Designing a minibinder for a DUF3024 domain-containing protein

A phenylalanine in a loop, with an arginine as its next neighbor, is the most distinctive residue of this site. The target is a DUF3024 domain-containing protein from Paenibacillaceae, and the binder is a helical miniprotein of 86 residues. The structures are computed models, so every effect on binding should be read as a prediction, not a measurement.

Target sequence: MSYFVLDQFTKKEVRSLPLDAFTKRRIEKIMEAYIESKVPENIRIQIRMNYKIRGNNVTLIEERPAFRSDHWVQHDIAQFRLEDTKWKVYWRDSKNKWHFVDDIIPSDDFEKQLEIVDNDNRGLFWG

Starting binder sequence: MSYEEAVKEKAKEIVELAKSYPKKEFKEELKKLKILLIMVRSSDVMFDLIKELLKSGLTEEQIEEVAKTAYVNKSEFKFVLEKAKE

In silico complex, binder last:
Amino acid sequence: MSYFVLDQFTKKEVRSLPLDAFTKRRIEKIMEAYIESKVPENIRIQIRMNYKIRGNNVTLIEERPAFRSDHWVQHDIAQFRLEDTKWKVYWRDSKNKWHFVDDIIPSDDFEKQLEIVDNDNRGLFWG
Amino acid sequence: MSYEEAVKEKAKEIVELAKSYPKKEFKEELKKLKILLIMVRSSDVMFDLIKELLKSGLTEEQIEEVAKTAYVNKSEFKFVLEKAKE
């Protein structure tokens, strides 16, 4: 009917409970292993990957220097949001806005969602 | 291995694909080099790689396919390519 649902649906950005300690530790190990395999040590002077966890959001980040510069630029590649026990995948547009990727089905399997982002069949995340 | 050795090794892999496959298949084979995607997203790495590929006789069109496979912005690629040709 109407898109207008007051109060409970117009509240601010922060609305998620933090990940429980077990899940957080599991995500940390997965992300650390992914980054280690994705960015070999011998190229880390030119490209880095990182992640951050805020609440129930996991953000994959790429950092690389501007051409012939010591100035490093950060690019948020993807964000995984735990909603209703399932991980939803978001991409970030050039205006720094997050968009849900509706053809990636939410899943309780975080590693599966990470693999889909890594493969990036549509060129949304890395392009 | 060192950074320089890694760049040269990746260049050799790309050159071998270029010699082994016609243009369409070359693009498909490049997609299988996942580590290539991350390496060339740095403009400095792209610059060094382009110099090695040019020295090995790859065409600018073939080098552009490498950049496209890594989702490098077209304007950024053209800038880096022109610098590498200087």
């Amino acid at each position: 009917m109407s898109y207008f649902v007051l109060d409970q649906f117009t509240k601010k950005e922060v609305r998620s409970l933090p990940l429980d300690a077990f899940t957080k530790r599991r995500i940390e190990k997965i992300m650390e292993a992914y980054i280690e395999s994705k960015v070999p040590e011998n190229i880390r002077i030119q490209i880095r990957m990182n992640y951050k966890i805020r609440g129930n959001n996991v953000t994959l980040i790429e950092e690389r220097p501007a051409f012939r510069s010591d100035h490093w630029v950060q690019h948020d590649i993807a964000q995984f949001r735990l909603e209703d026990t399932k991980w939803k995948v978001y991409w970030r547009d050039s205006k720094n806005k997050w968009h849900f990727v509706d053809d990636i089905i939410p899943s309780d399997d975080f590693e599966k969602q990470l693999e889909i982002v890594d493969n990036d069949n549509r060129g949304l995340f890395w392009g | 291995m060192s950074y320089e050795e890694a760049v040269k090794e990746k260049a050799k892999e790309i050159v071998e694909l270029a010699k082994s496959y016609p243009k369409k298949e070359f693009k498909e084979e490049l997609k299988k080099l996942k580590i290539l995607l991350i390496m060339v997203r740095s403009s400095d790495v792209m610059f060094d790689l382009i110099k090695e590929l040019l020295k090995s006789g790859l065409t600018e069109e073939q080098i552009e396919e490498v950049a496209k496979t890594a989702y490098v912005n077209k304007s950024e690629f053209k800038f880096v390519l022109e610098k590498a040709k200087e």

Each design is made from, and compared with, the best design so far, called the parent. All edits are in the binder.

1. What happens when Ile35Met in helix 3 is combined with Asp48Asn in helix 4? Prediction: The design is about as good a predicted binder as the parent. One edit trades a branched hydrophobic side chain for a flexible one, and the other removes a negative charge with little change in shape. Neither design has a reliable placement on the target, so there are no contacts to compare. The starting sequence remains the parent.

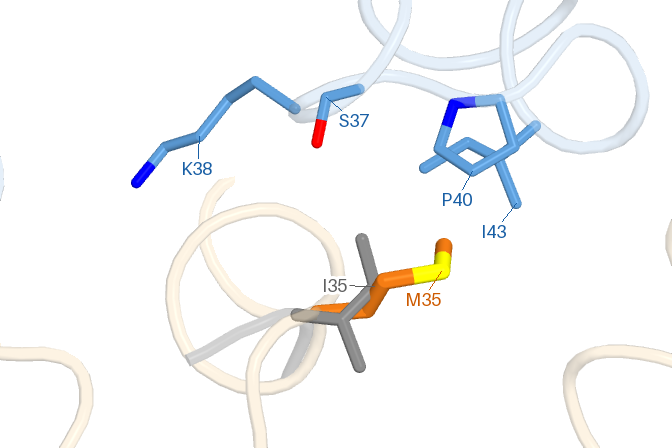
Ile35Met is shown near target Lys38, Pro40 and Ile43, with the old side chain gray, the new one orange and target residues blue, as in all the close-ups. The close-ups each come from a single predicted structure, whose polar contacts are dashed; the text counts only contacts that most of the models share.

2. How does Asp48Pro in helix 4 fare? Prediction: It gives a poorer predicted binder. The binder's position is uncertain both before and after, so contacts cannot explain the loss. Proline lacks the backbone NH that a helix uses for hydrogen bonding, and it may disturb helix 4 where asparagine does not. The edit is dropped.

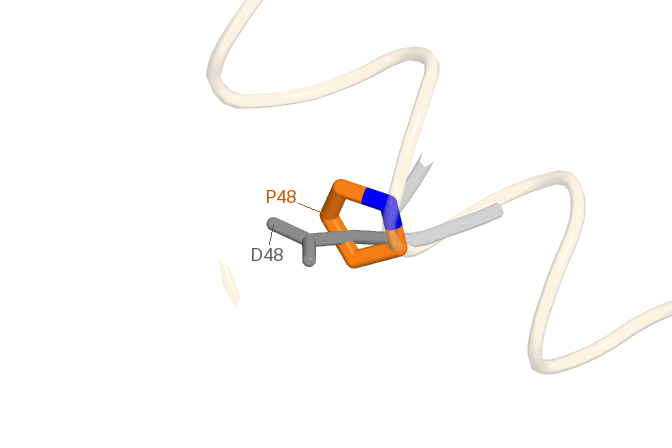
Asp48Pro is shown with the old binder laid onto the new pose and no target residue close enough to draw.

3. What comes of the two loop edits Met1Leu and Tyr71Phe? Prediction: Together they make a poorer predicted binder. Position 1 stays hydrophobic, while position 71 keeps its ring and loses its hydroxyl. With no dependable model of either complex, the loss cannot be traced to a contact or assigned to one edit. The parent is unchanged.

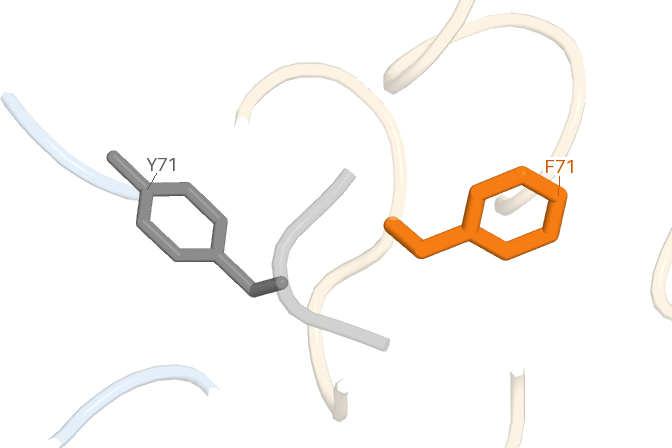
Tyr71Phe is shown with the old binder superimposed on the new pose and no target residue within drawing range.

4. What is the effect of Arg41Glu in helix 3 together with Ala70Trp in a loop? Prediction: This design is a poorer predicted binder. The first edit reverses a charge, and the second replaces a methyl group with a bulky double ring. Either could matter, but neither parent nor variant settles convincingly on the target, so the cause stays open. Neither edit is kept.

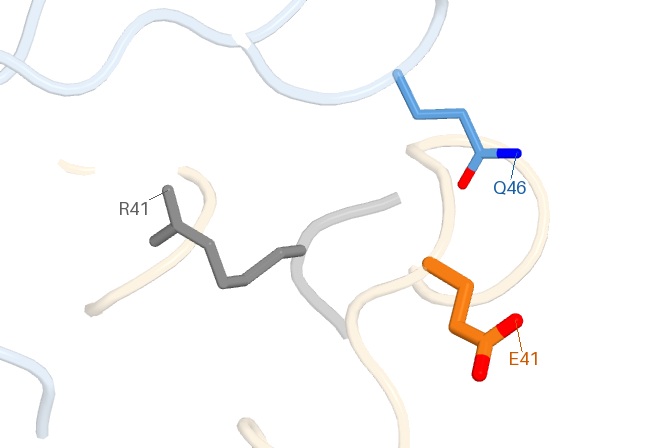
Arg41Glu is shown near target Gln46, with the old binder laid onto the new pose.

5. How does the binder respond to Ala6Phe in helix 1 and Phe47Tyr in helix 4? Prediction: It becomes a better predicted binder. Where the parent has no reliable placement, this design has a defined one. Binder Phe6 rests against Asn42 and Ile43 in a target helix, and binder Tyr47 lies against Phe67 and Arg68 in a target loop. The ring at position 6 plausibly covers surface that alanine cannot reach, although this comparison alone cannot divide the credit. Both edits are carried forward in the new parent.

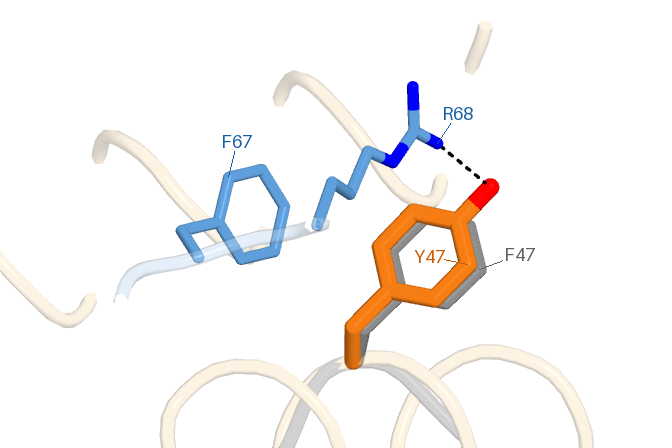
Phe47Tyr is shown beside target Phe67 and Arg68.

6. What follows from Ile38Arg in helix 3 paired with Leu49Ser in helix 4? Prediction: The result is a far poorer predicted binder. In the parent, binder Ile38 nestles against target Lys38 and Ile47, while binder Leu49 makes no consistent contact with the target. After the edits, the binding position is uncertain. Arginine may bring unwelcome charge to a nonpolar contact beside a lysine, and serine may weaken the binder's own fold. Both edits are discarded.

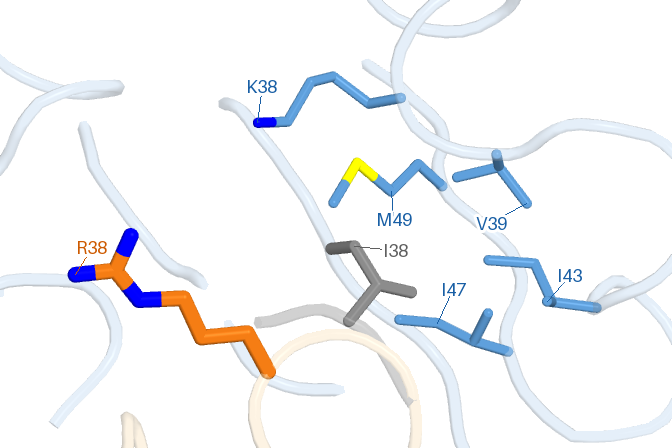
Ile38Arg is shown among target Lys38, Val39, Ile43, Ile47 and Met49.

7. What does Asp44Ile in helix 4 do? Prediction: It makes a far poorer predicted binder. Binder Asp44 sits against target Gln46 and Phe67 and forms a hydrogen bond to the backbone of target Arg68. With isoleucine there, the complex is no longer well defined. A branched hydrocarbon side chain cannot form hydrogen bonds, which suggests that this spot needs a polar group despite the nearby aromatic ring. The parent stands.

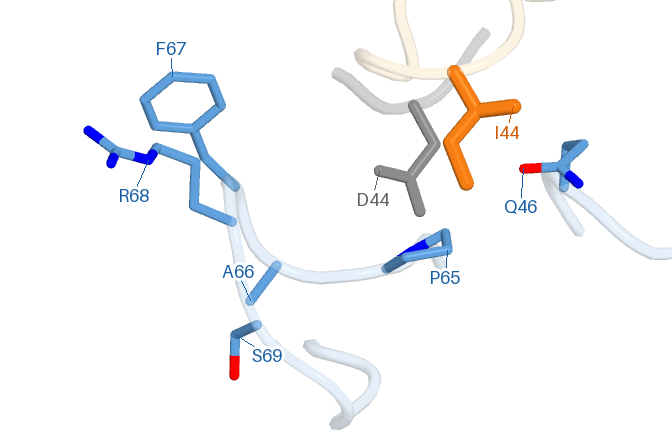
Asp44Ile is shown with target Gln46 and the loop from Pro65 to Ser69.

8. How does Ser42Tyr, in the loop between helices 3 and 4, compare with the parent? Prediction: The design is a far poorer predicted binder. Binder Ser42 only grazes target Gln46, Ile47 and Arg64, yet the tyrosine variant loses its clear placement. A likely reading is that serine occupies a gap too narrow for a ring, since light contact need not mean spare room. Serine is retained.

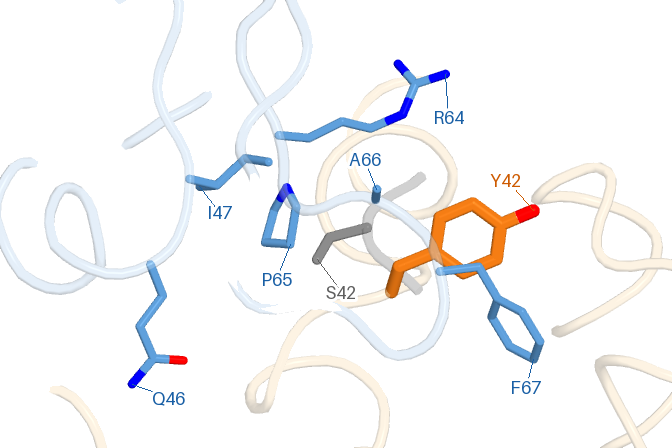
Ser42Tyr is shown with target residues including Gln46, Ile47, Arg64 and Phe67.

9. What does Asp44Asn in helix 4 do? Prediction: It makes a far better predicted binder. Binder Asn44 preserves the contacts of aspartate with target Gln46 and Phe67, along with the hydrogen bond to the target Arg68 backbone, and it adds a hydrogen bond to Gln46. The two side chains are similar in size, but the amide is neutral and can donate hydrogen bonds as well as accept them. The gain probably reflects the added bond, and perhaps a lower cost of burying an uncharged group. This design becomes the parent.

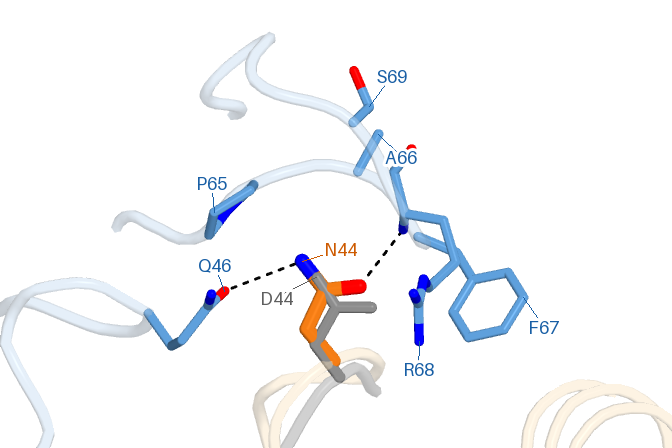
Asp44Asn is shown with target Gln46 and the loop from Pro65 to Ser69.

10. Where do Val40Leu in helix 3 and Lys83Val in helix 6 leave the design? Prediction: It is a better predicted binder. Position 40 has no lasting contact with the target as either valine or leucine. Binder Lys83 leans on target Phe67, whereas Val83 meets target Arg68. Removing a positive charge near that arginine may help, and leucine may suit the binder's helix better, but their contributions are not separated. Both edits pass into the new parent.

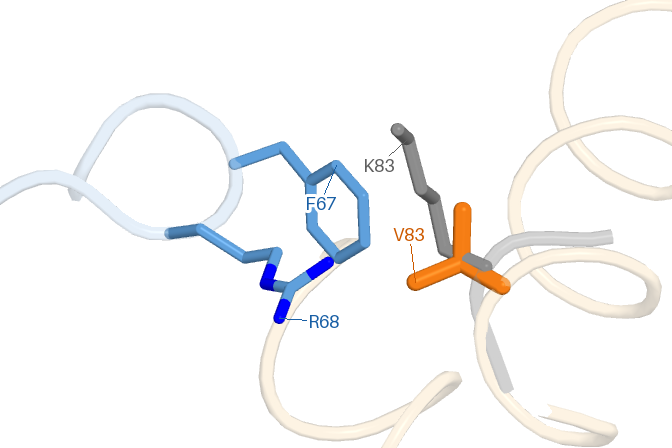
Lys83Val is shown beside target Phe67 and Arg68.

11. What happens with Arg41Ala in helix 3 and Ser42Gln in the adjoining loop? Prediction: A far poorer predicted binder results. Binder Arg41 lies against target Glu62 and Trp126, forming a salt bridge with the first and a hydrogen bond to the backbone of the second. Its own backbone hydrogen bonds to target Arg64, although the two positive charges are close. Binder Ser42, in this parent, hydrogen bonds to the backbone of target Gln46. The variant cannot be placed reliably, perhaps because alanine gives up the salt bridge, glutamine crowds the loop, or both. Neither edit is kept.

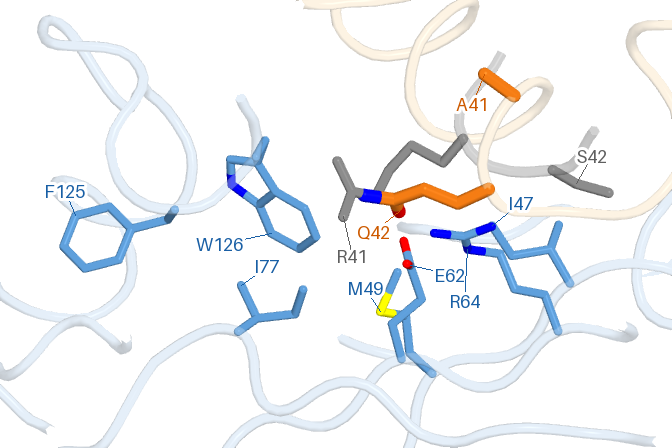
Arg41Ala and Ser42Gln are shown near target Ile47, Glu62, Arg64 and Trp126, with the variant laid onto the parent's pose.

12. What if the same positions receive Arg41Asn and Ser42Phe? Prediction: This design is also a far poorer predicted binder. Binder Asn41 keeps a hydrogen bond to the target Trp126 backbone, but the salt bridge is gone. Binder Phe42 touches target Phe67 and bonds through its backbone to target Arg64, in place of serine's bond to Gln46. The whole binder shifts: its Lys34 gains hydrogen bonds to target Asn121 and the Asn119 backbone, its Ile38 leaves target Lys38 and Val39 for Trp126, and its Ile35 loses target Pro40. The new contacts apparently do not make up for the old ones, and the parent stays.

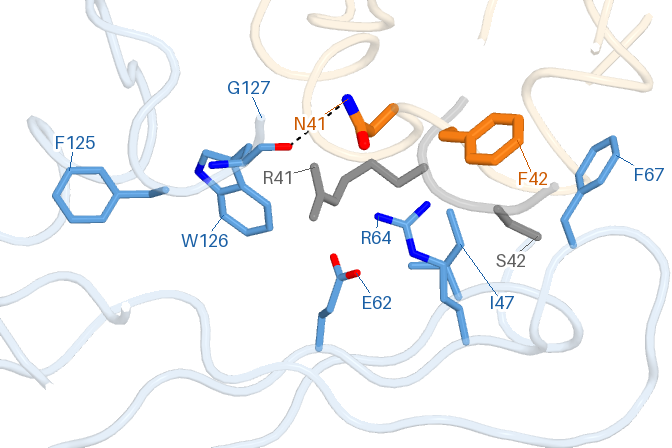
Arg41Asn and Ser42Phe are shown with target residues including Glu62, Arg64, Phe67 and Trp126.

13. How does Ile38Arg in helix 3 fare alongside Val83Asp in helix 6? Prediction: The pair gives a far poorer predicted binder. Binder Ile38 fits against target Lys38, Val39 and Ile47, while Arg38 reaches instead to target Ile43, Met49 and Trp126. Binder Asp83 turns valine's contact with target Arg68 into a salt bridge, but binder Ser42 loses its bond to the target Gln46 backbone. Both designs containing Arg38 fall steeply, which casts suspicion on that edit, though it is never tested alone. These edits are set aside.

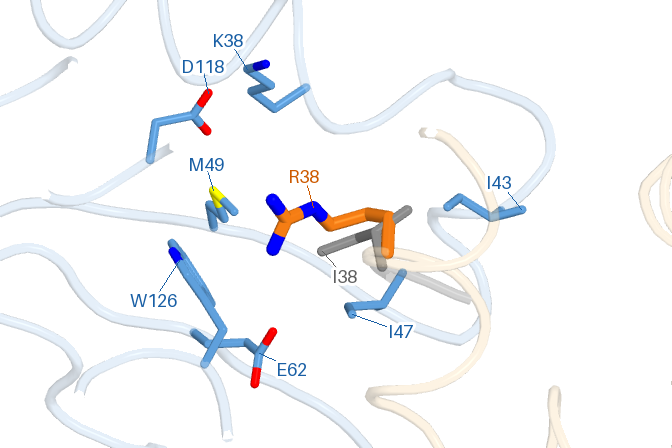
Ile38Arg is shown with target residues including Lys38, Ile43, Ile47, Met49 and Trp126.

14. What is the effect of Tyr47Met in helix 4? Prediction: The design is a far poorer predicted binder. Methionine still touches target Phe67, as tyrosine does, but contacts change elsewhere. Binder Ile38 loses target Val39, binder Ser42 loses its bond to the target Gln46 backbone, and binder Asn44 no longer fits snugly against Gln46. A new salt bridge between binder Glu86 and target Arg68 does not compensate. A rigid ring against Phe67 may hold the interface in register better than a flexible chain. Tyrosine stays.

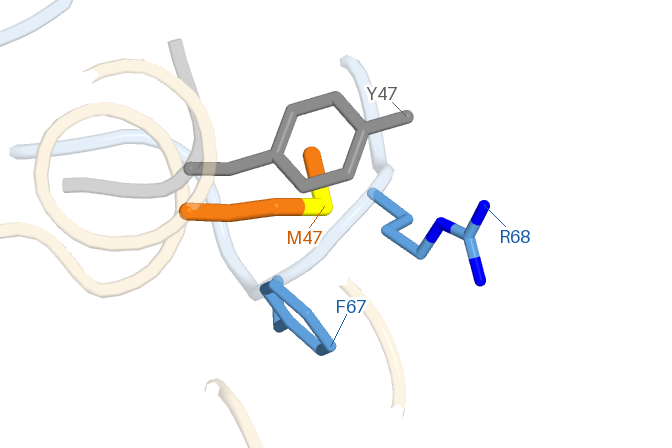
Tyr47Met is shown beside target Phe67 and Arg68.

15. What comes of Phe79Val and Val83Asn, both in helix 6? Prediction: As a predicted binder, the design is roughly level with the parent. Binder Phe79 rests on target Phe67, which the smaller Val79 only brushes. Binder Asn83 contacts Phe67 and hydrogen bonds to target Arg68, where valine simply lies against the arginine. Binder Tyr71 also loses contact with target Gly123 and Gly127. Gains and losses may cancel, or these contacts may matter little. The parent is retained.

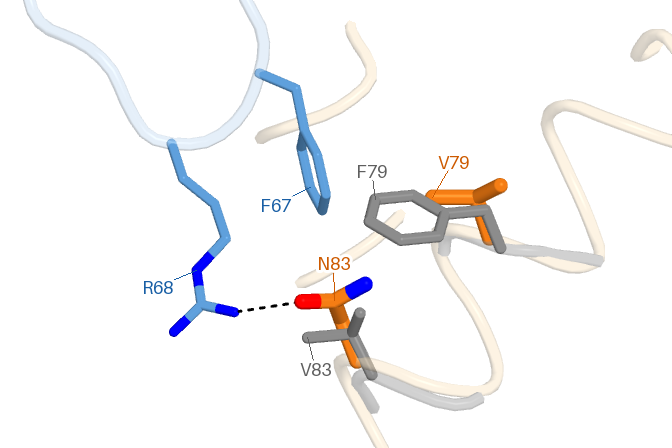
Phe79Val and Val83Asn are shown beside target Phe67 and Arg68.

16. How does the binder respond to Ser42Ile in the loop and Asn44Asp in helix 4? Prediction: It becomes a far poorer predicted binder. In the parent, both residues hydrogen bond to target Gln46, and Asn44 also engages target Phe67 and the Arg68 backbone. The variant has no trustworthy placement. Restoring aspartate undoes the favorable edit of design 9, and isoleucine may add crowding at position 42, though its share is unknown. Neither edit is adopted.

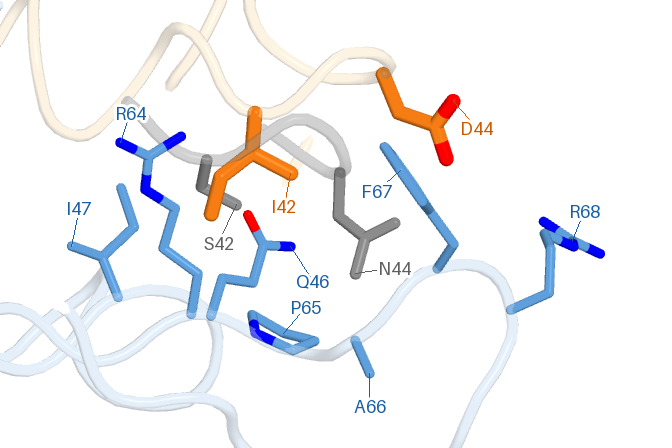
Ser42Ile and Asn44Asp are shown with target Gln46, Ile47 and the stretch from Arg64 to Arg68.

17. What does Tyr47Phe in helix 4 do? Prediction: It gives a comparable predicted binder. Both rings lie against target Phe67, so the hydroxyl appears dispensable, while the methionine result points to a need for the ring. This edit also reverses half of design 5, suggesting that Ala6Phe supplies that gain, although the surrounding sequence now differs. The parent keeps tyrosine.

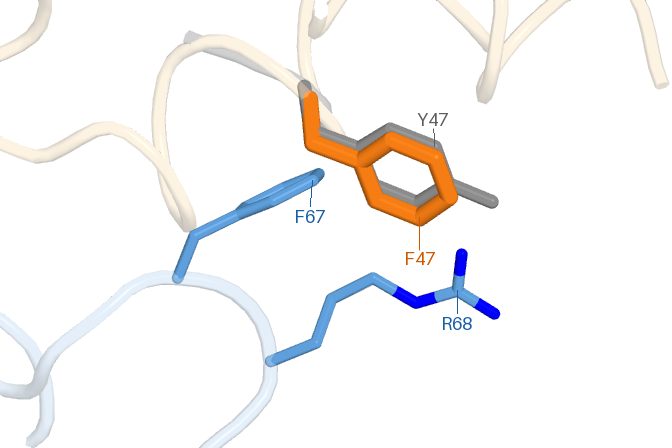
Tyr47Phe is shown beside target Phe67 and Arg68.

The best overall is design 10, a far better predicted binder than the start, with a confidently modeled interface. It carries Ala6Phe, Val40Leu, Asp44Asn, Phe47Tyr and Lys83Val.

Final binder sequence: MSYEEFVKEKAKEIVELAKSYPKKEFKEELKKLKILLIMLRSSNVMYDLIKELLKSGLTEEQIEEVAKTAYVNKSEFKFVLEVAKE

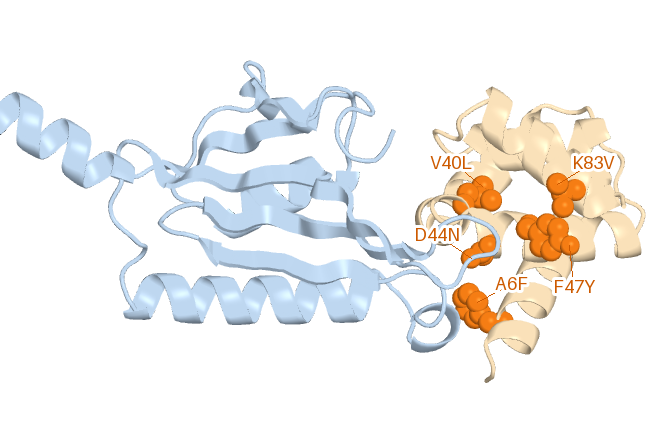
The final complex is shown with the target pale blue, the binder pale orange and the side chains that differ from the start as orange spheres.

The predictions favor a binder that surrounds target Phe67 while satisfying the polar groups nearby. At binder position 47 they favor an aromatic ring, tyrosine or phenylalanine, over methionine. At position 44 they favor asparagine, a small neutral amide that links target Gln46 and the Arg68 backbone, over aspartate and especially isoleucine. At position 42 they favor the small serine, since every design with a larger residue there is a far poorer predicted binder.

Other preferences rest on paired edits and are less certain. The models favor binder Arg41 facing target Glu62 and Trp126, hydrophobic Ile38 against target Lys38, Val39 and Ile47, and the ring of Phe6 over target Pro40, Asn42 and Ile43. Binder positions 79 and 83 appear more tolerant. The changes to avoid, on these predictions, are bulk at 42, a charged or hydrophobic side chain at 44, loss of the ring at 47, loss of arginine at 41, arginine at 38 and proline at 48.